The binder covered a surface of the target, an archaeal polymerase beta nucleotidyltransferase domain-containing protein, where a helix runs beside a small sheet. The helix offered leucines and alanines interspersed with charged side chains, while the strands and nearby loops presented acidic residues and arginines. All structures and effects described here were computed, with each design judged at its predicted interface, and none was measured.

Target sequence: MLSDEQIKTIRTKLKEYEEIKAVYLYGSFAKDREDEISDIDLGLLLGKEDDLGLRDLAKIALDLEQELDREVDLRRLNNNDIRFVNNVLNNSKLLFSRDEGFRKDFEAKTLIKYLDMKPMIEKFDERNRREIKNE

Starting minibinder, 78 residues: MELSKVEKKDIRALILRIEELGLDDGLYFDAEGNKVLFKDESDEDLVAFVQRNPDIVKAAVEDDPEAFKRFIEEYANR

Predicted starting complex, target first:
Amino acid sequence: MLSDEQIKTIRTKLKEYEEIKAVYLYGSFAKDREDEISDIDLGLLLGKEDDLGLRDLAKIALDLEQELDREVDLRRLNNNDIRFVNNVLNNSKLLFSRDEGFRKDFEAKTLIKYLDMKPMIEKFDERNRREIKNE
Amino acid sequence: MELSKVEKKDIRALILRIEELGLDDGLYFDAEGNKVLFKDESDEDLVAFVQRNPDIVKAAVEDDPEAFKRFIEEYANR
Repeated sequence: MLSDEQIKTIRTKLKEYEEIKAVYLYGSFAKDREDEISDIDLGLLLGKEDDLGLRDLAKIALDLEQELDREVDLRRLNNNDIRFVNNVLNNSKLLFSRDEGFRKDFEAKTLIKYLDMKPMIEKFDERNRREIKNE
Repeated sequence: MELSKVEKKDIRALILRIEELGLDDGLYFDAEGNKVLFKDESDEDLVAFVQRNPDIVKAAVEDDPEAFKRFIEEYANR
């Protein structure tokens, strides 16, 4: 479990970046299953996917690791694997949100995209059943 | 581009060591036949560099400045 001071450190650092609209703590720390070597896993919702590049994220992670004395993994949620994003949104703690309308819209669109994936095999199977039946 | 946790850590170590040595403005990497300053490399070219140069990356990760300087010099002389 992260301490209040650790959470304050994360919020303070990440709020410096206007590009970051919301931050989610996920993984073992979100489930209170962390051990001594667990990474701090942070999902970042950006305004646009390329607002922060690999070098930006690397420098932020290095700063946080130094202040927190623990490995930190930063991962963009924008245009990421929909199964991963859906899992984060359902198994995370929201650390802060800069724009609640933007965040809620992103979450709704994620759920819609996720649900659209599940029935694809069923639609194909239903069409095949009809063709066999009409033989 | 999707990166593993290991790849992210490798990139972080590389960036840290180059900055500690003050090489950002003086080190050129090959990007598809063009020399590009390390600070100006695209994300895609940076990932490719890490994947193609495991000895440099290992030296960066292990924080071995003598080995890192040696491998970077050898790379720069290609």

Each step made substitutions in the parent, the best design up to that point, and was compared with it.

The first step was K35F/E41Q/A59K. Of these binder residues, only Glu41 had a steady contact, a backbone hydrogen bond to the target's Arg55. The variant came out behind in the prediction. It could not be placed reliably on the target, and the loss could not be assigned to any one substitution.

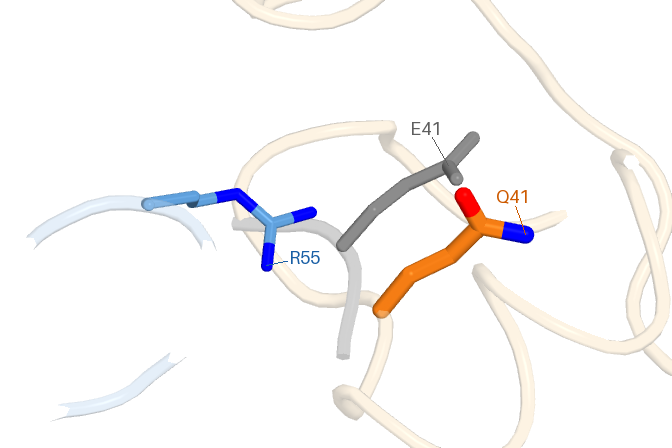
E41Q beside the target's Arg55, with the old side chain gray, the new one orange and target residues blue. In every panel, a dashed line is a polar contact in that particular model; some don't hold up in repeat predictions, and the text doesn't count them.

E19D shortened a glutamate on the binder's first helix that formed a salt bridge with the target's Lys59. The predicted effect was negative, and the binding pose became uncertain. Aspartate keeps the charge but is a methylene shorter, so it may have fallen short of the lysine.

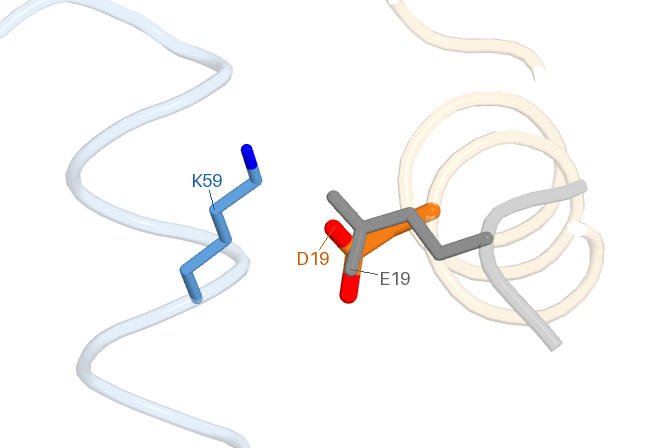
E19D and the target's Lys59.

L3S/K39M changed two binder loop residues: Leu3, which lay against the target's Leu54, and Lys39, which grazed its Arg55. This pair came out far behind in the prediction, with no dependable pose. Serine offers little to a leucine, making lost hydrophobic contact a plausible cause, although K39M may have contributed.

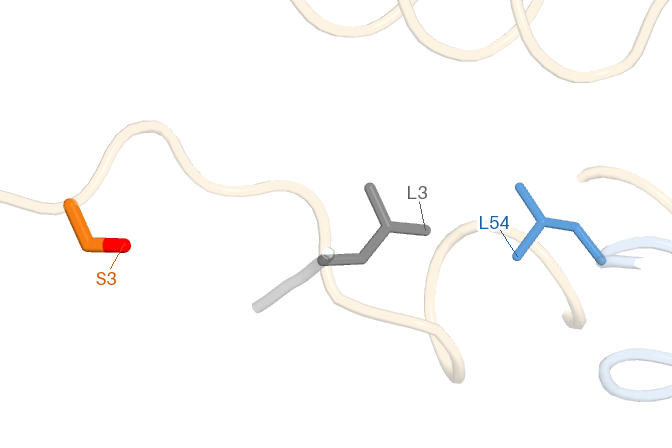
L3S, overlaid on the parent's pose, near the target's Leu54.

R12K/I15V altered the binder's first helix. Arg12 lay across the target's Ala58, Ala61 and Leu62, paired with Glu65 and hydrogen-bonded to the Val72 backbone, while Ile15 rested on Arg55. The predicted effect was positive, and the variant became the parent.

Lys12 kept all of those contacts except Ala61, and Val15 touched Ala58 and Lys59 as well as Arg55. The binder's Asp43 gained a salt bridge to the target's Arg76, though its Lys5 stopped packing on Asp73 and its Lys8 lost a hydrogen bond to the Leu74 backbone. The two smaller side chains may together have let the helices settle more snugly.

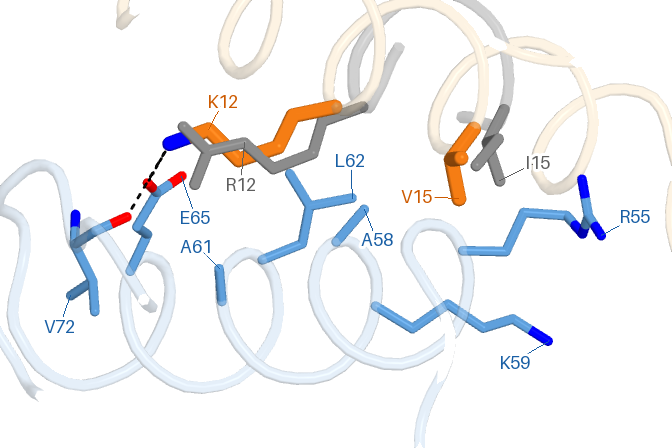
R12K/I15V among the target's Arg55, Ala58, Lys59, Ala61, Leu62, Glu65 and Val72.

F38L replaced a binder loop phenylalanine that leaned on the target's Arg55 and made a backbone hydrogen bond to it. In the prediction, the variant came out behind. Leu38 held no lasting contact with the target, suggesting that a flat aromatic face suited the arginine better than a branched aliphatic group.

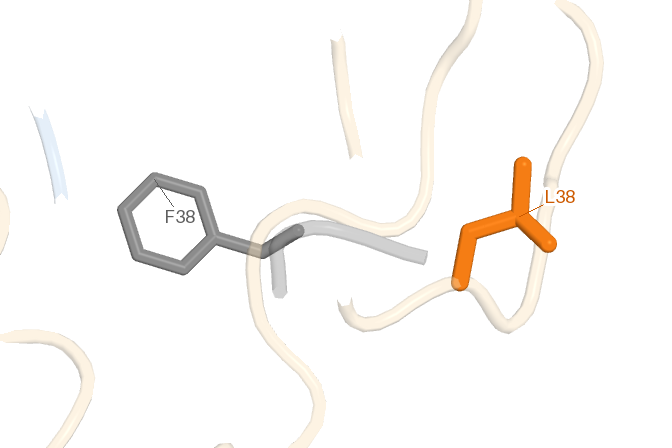
F38L, with the parent overlaid on the variant's pose and no target residue near enough to draw.

K8R changed a first-helix lysine that paired with the target's Asp73 while sitting near the like charge of Arg75. It came out ahead in the prediction and was carried forward. Arg8 kept the salt bridge and also packed against Arg75. Guanidinium groups can stack despite their shared charge, especially with a carboxylate nearby, which may explain the gain. The binder's Lys9 also paired with the target's Asp39, and its Glu2 traded a salt bridge with Arg75 for contact with Asp81.

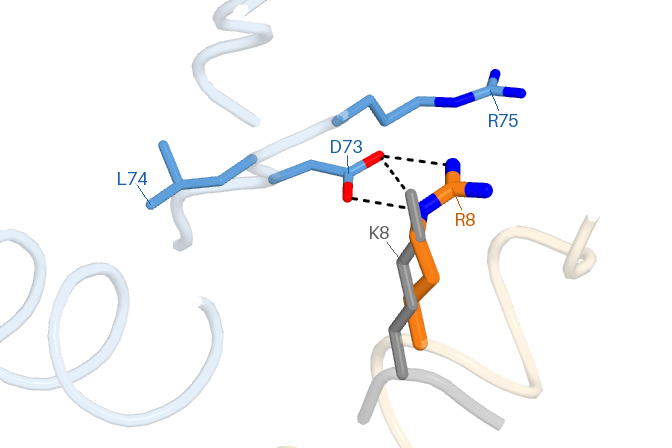
K8R with the target's Asp73, Leu74 and Arg75.

Next came F38Y/L46T/Q51R. The binder's Phe38 rested on the target's Arg55, Leu46 in its second helix brushed Leu54 and Arg55, and Gln51 had no regular partner. The predicted effect was strongly negative, and no reliable pose emerged. Threonine is polar and a poor helix former, so it may have unsettled the second helix, but the three changes were not separated.

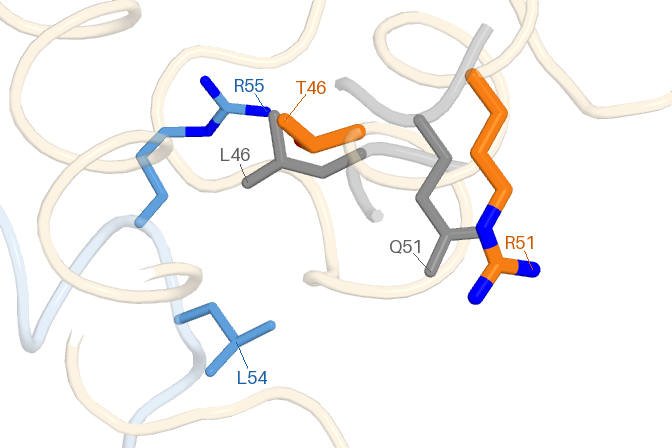
L46T/Q51R, overlaid on the parent's pose, with the target's Leu54 and Arg55.

R8L/F38V replaced the binder arginine that engaged the target's Asp73 and Arg75, along with the ring lying on Arg55. The prediction put this variant far behind. The binder shifted, with Leu8 against the target's Leu57, Ala58, Asp73 and Leu74, and Val38 keeping only a backbone hydrogen bond to Arg55. The new hydrophobic contacts apparently could not make up for losing the salt bridge and the ring together.

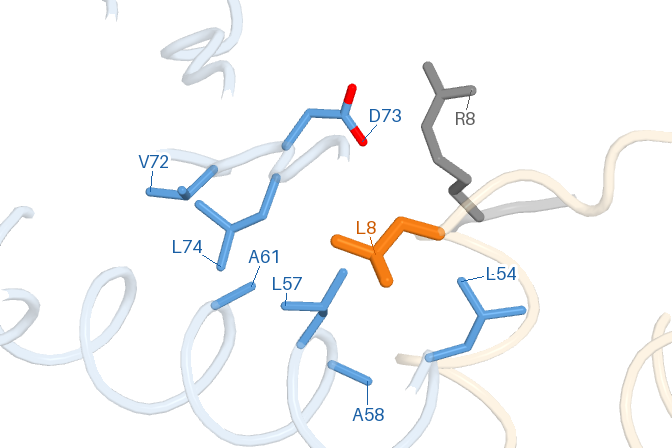
R8L among the target's Leu54, Leu57, Ala58, Asp73 and Leu74.

L46T/P65L combined a change at the binder's Leu46, in light contact with the target's Leu54 and Arg55, with one at Pro65, which had no steady contact from the fourth helix. The predicted effect was again strongly negative, leaving the pose unresolved. Two large losses now shared L46T, which cast suspicion on the threonine without isolating it.

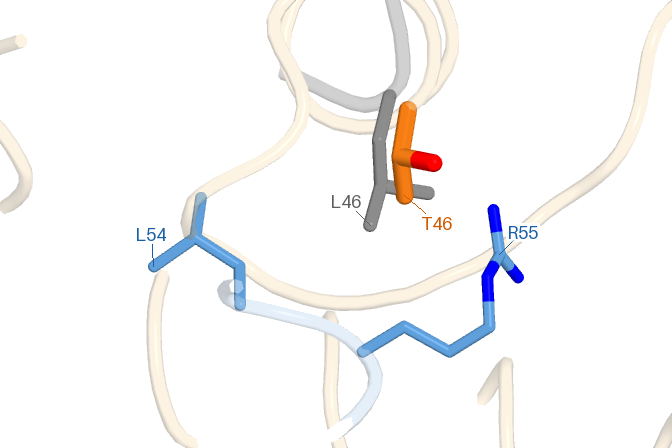
L46T, overlaid on the parent's pose, beside the target's Leu54 and Arg55.

E32D shortened a binder loop residue with no regular partner on the target. The prediction was essentially unchanged, and the parent stayed. Asp32 likewise made no contact, and a new touch between the binder's Glu2 and the target's Asn80 brought no evident benefit.

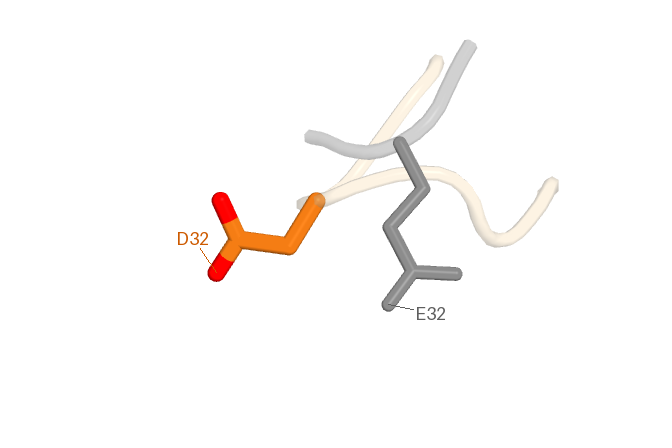
E32D, with no target residue near enough to draw.

E73L exchanged a charge for a hydrophobic side chain on the binder's fourth helix, where Glu73 did not engage the target. The predicted effect was neutral. Leu73 also stayed clear of the interface, which probably explains the indifference.

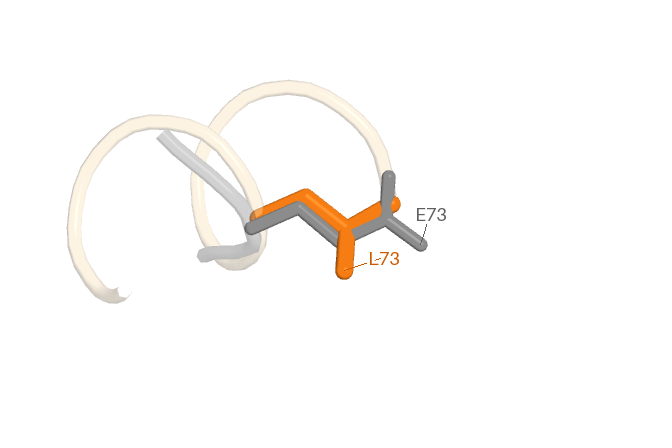
E73L, with no target residue in drawing range.

F38Y/E41S/F71L returned to the binder loop facing the target's Arg55, where Phe38 packed and Glu41 made a backbone hydrogen bond; Phe71 had no steady contact. The variant came out ahead in the prediction and became the parent. Tyr38 kept the packing and made a backbone hydrogen bond to Arg55, while Ser41 added a further hydrogen bond to that arginine. Leu71 stayed off the interface. A better grip on Arg55 was the likely reason, though no single substitution could be credited. Tyrosine itself was evidently acceptable, pointing to its companions in the earlier F38Y/L46T/Q51R loss.

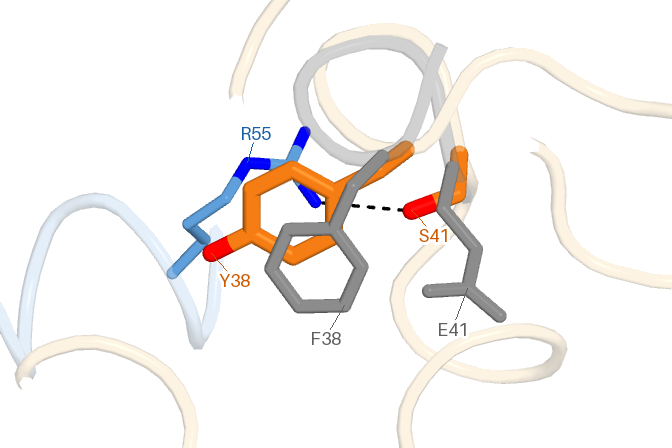
F38Y/E41S around the target's Arg55.

In K5L/K39R/D40E, the binder's Lys5 had been paired with the target's Asp41, Lys39 made a backbone hydrogen bond to Arg55, and Asp40 grazed that arginine. The variant came out level in the prediction and was not kept. Leu5 only brushed the target's Asp39 and Asp73, while Arg39 and Glu40 behaved like their predecessors. The Lys5 salt bridge therefore seemed dispensable, unless the loop changes offset its loss.

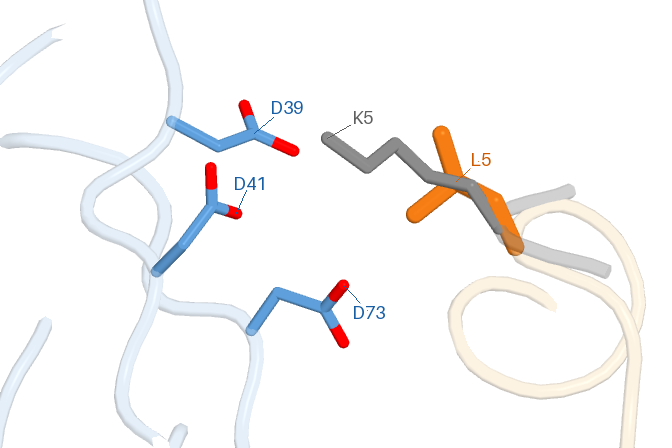
K5L near the target's Asp39, Asp41 and Asp73.

R8A/D40S/L46M changed the binder's Arg8, engaged with the target's Asp73 and Arg75, together with Asp40 and Leu46, which respectively skimmed and packed against Arg55. The predicted effect was large and negative. Ala8 scarcely reached Asp73, and Ser40 and Met46 only skimmed Arg55. The binder's Lys5 and Lys9 also lost their salt bridges to the target's Asp41, Asp39 and Glu71. Arg8 may have been holding this whole charged stretch in place, though L46M could share the blame.

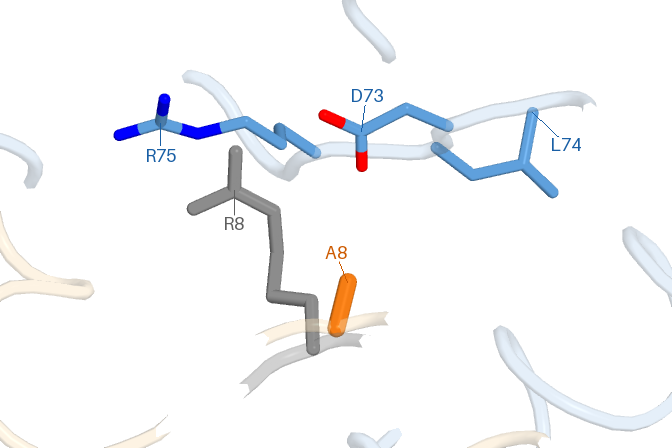
R8A with the target's Asp73, Leu74 and Arg75.

E2D shortened a glutamate near the binder's N-terminus, which in this parent again formed a salt bridge with the target's Arg75. It came out behind in the prediction. Asp2 found no steady partner, perhaps because it retained a charge without the reach to pair it.

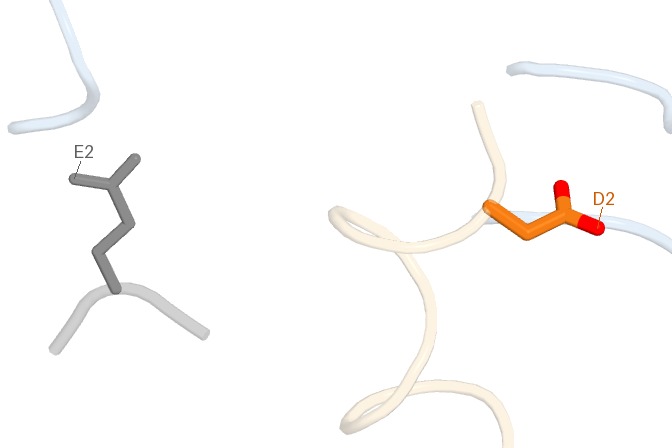
E2D, with the parent overlaid on the variant's pose and no target residue near enough to draw.

K5L/K12H/Y38W touched three parts of the interface. The binder's Lys5 paired with the target's Asp41, Lys12 contacted Ala58, Glu65 and the Val72 backbone, and Tyr38 lay on Arg55. The predicted effect was strongly negative. Trp38 preserved the Arg55 contacts and Leu5 again made only glancing ones, but His12 kept just the Ala58 packing. Since K5L had been tolerated before, the shorter, mostly neutral histidine was the likeliest cause, although a cost from the bulkier tryptophan could not be excluded.

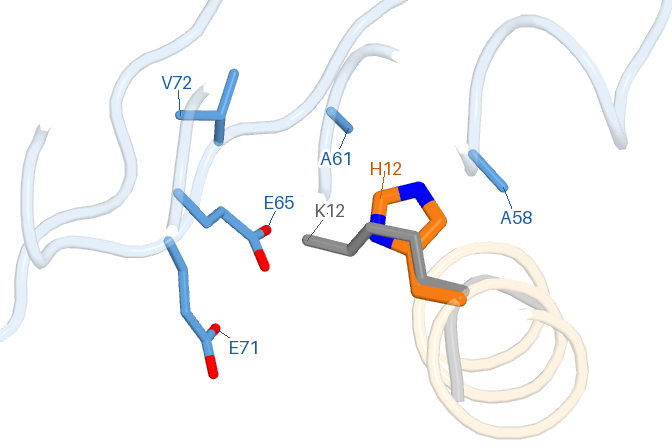
K12H with the target's Ala58, Ala61, Glu65, Glu71 and Val72.

E2N/S41L/P65I replaced the binder's Glu2, paired with the target's Arg75, its Ser41, hydrogen-bonded to Arg55, and its noncontacting Pro65. The prediction showed no appreciable change, so the parent remained. Asn2 brushed the target's Asn80 and Asp81, Leu41 kept only the backbone hydrogen bond, and Ile65 made no contact. Added packing, of the binder's Ile11 on the target's Leu54 and its Lys12 on Leu62 and Glu65, may have compensated. Neither the Glu2 salt bridge nor the serine hydroxyl appeared essential.

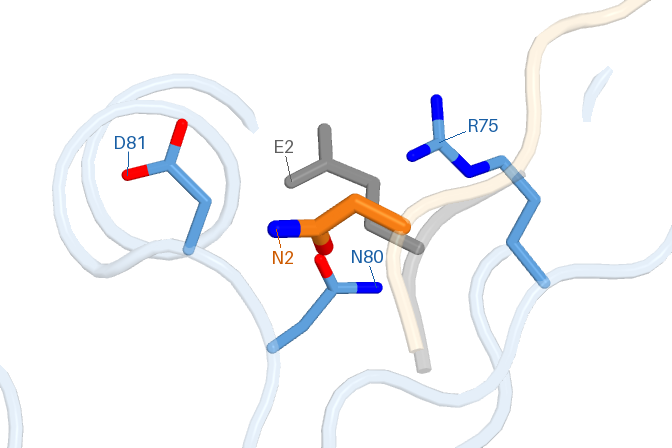
E2N near the target's Arg75, Asn80 and Asp81.

The best design carried K8R/R12K/I15V/F38Y/E41S/F71L. It came out far ahead of the start in the prediction, with a confidently modelled interface.

Final sequence: MELSKVERKDIKALVLRIEELGLDDGLYFDAEGNKVLYKDSSDEDLVAFVQRNPDIVKAAVEDDPEAFKRLIEEYANR

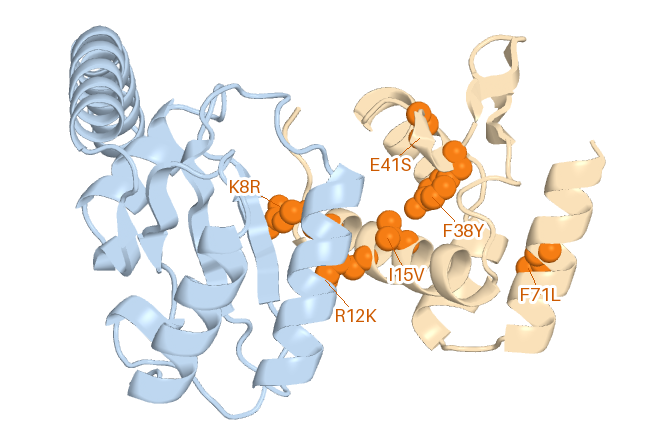
The final complex, with the target pale blue, the binder pale orange and side chains that differ from the start as orange spheres.

For this target, the predictions favored long, positively charged side chains on the binder's first helix: arginine at position 8 for the target's Asp73 and Arg75, and lysine at 12 for Glu65 and the Val72 backbone. The binder's Lys9 and Lys5 met further acidic residues, though Lys5 seemed replaceable. Hydrophobic side chains covered the target helix, with Leu3 on Leu54, a compact Val15 by Ala58, and Leu16 on Leu62.

The other focus was the target's Arg55, best served by an aromatic ring at binder position 38, backbone hydrogen bonds from the loop through 41, and leucine at 46. Nearby, the binder's Asp43 engaged the target's Leu54 backbone and Arg76.

The predictions disfavored leucine at 38 and aspartate in place of glutamate at 2 or 19. On evidence from combined substitutions only, they also argued against serine at 3, uncharged residues at 8, histidine at 12, valine at 38, and threonine or methionine at 46. Single changes away from the interface, at 32 and 73, made little predicted difference.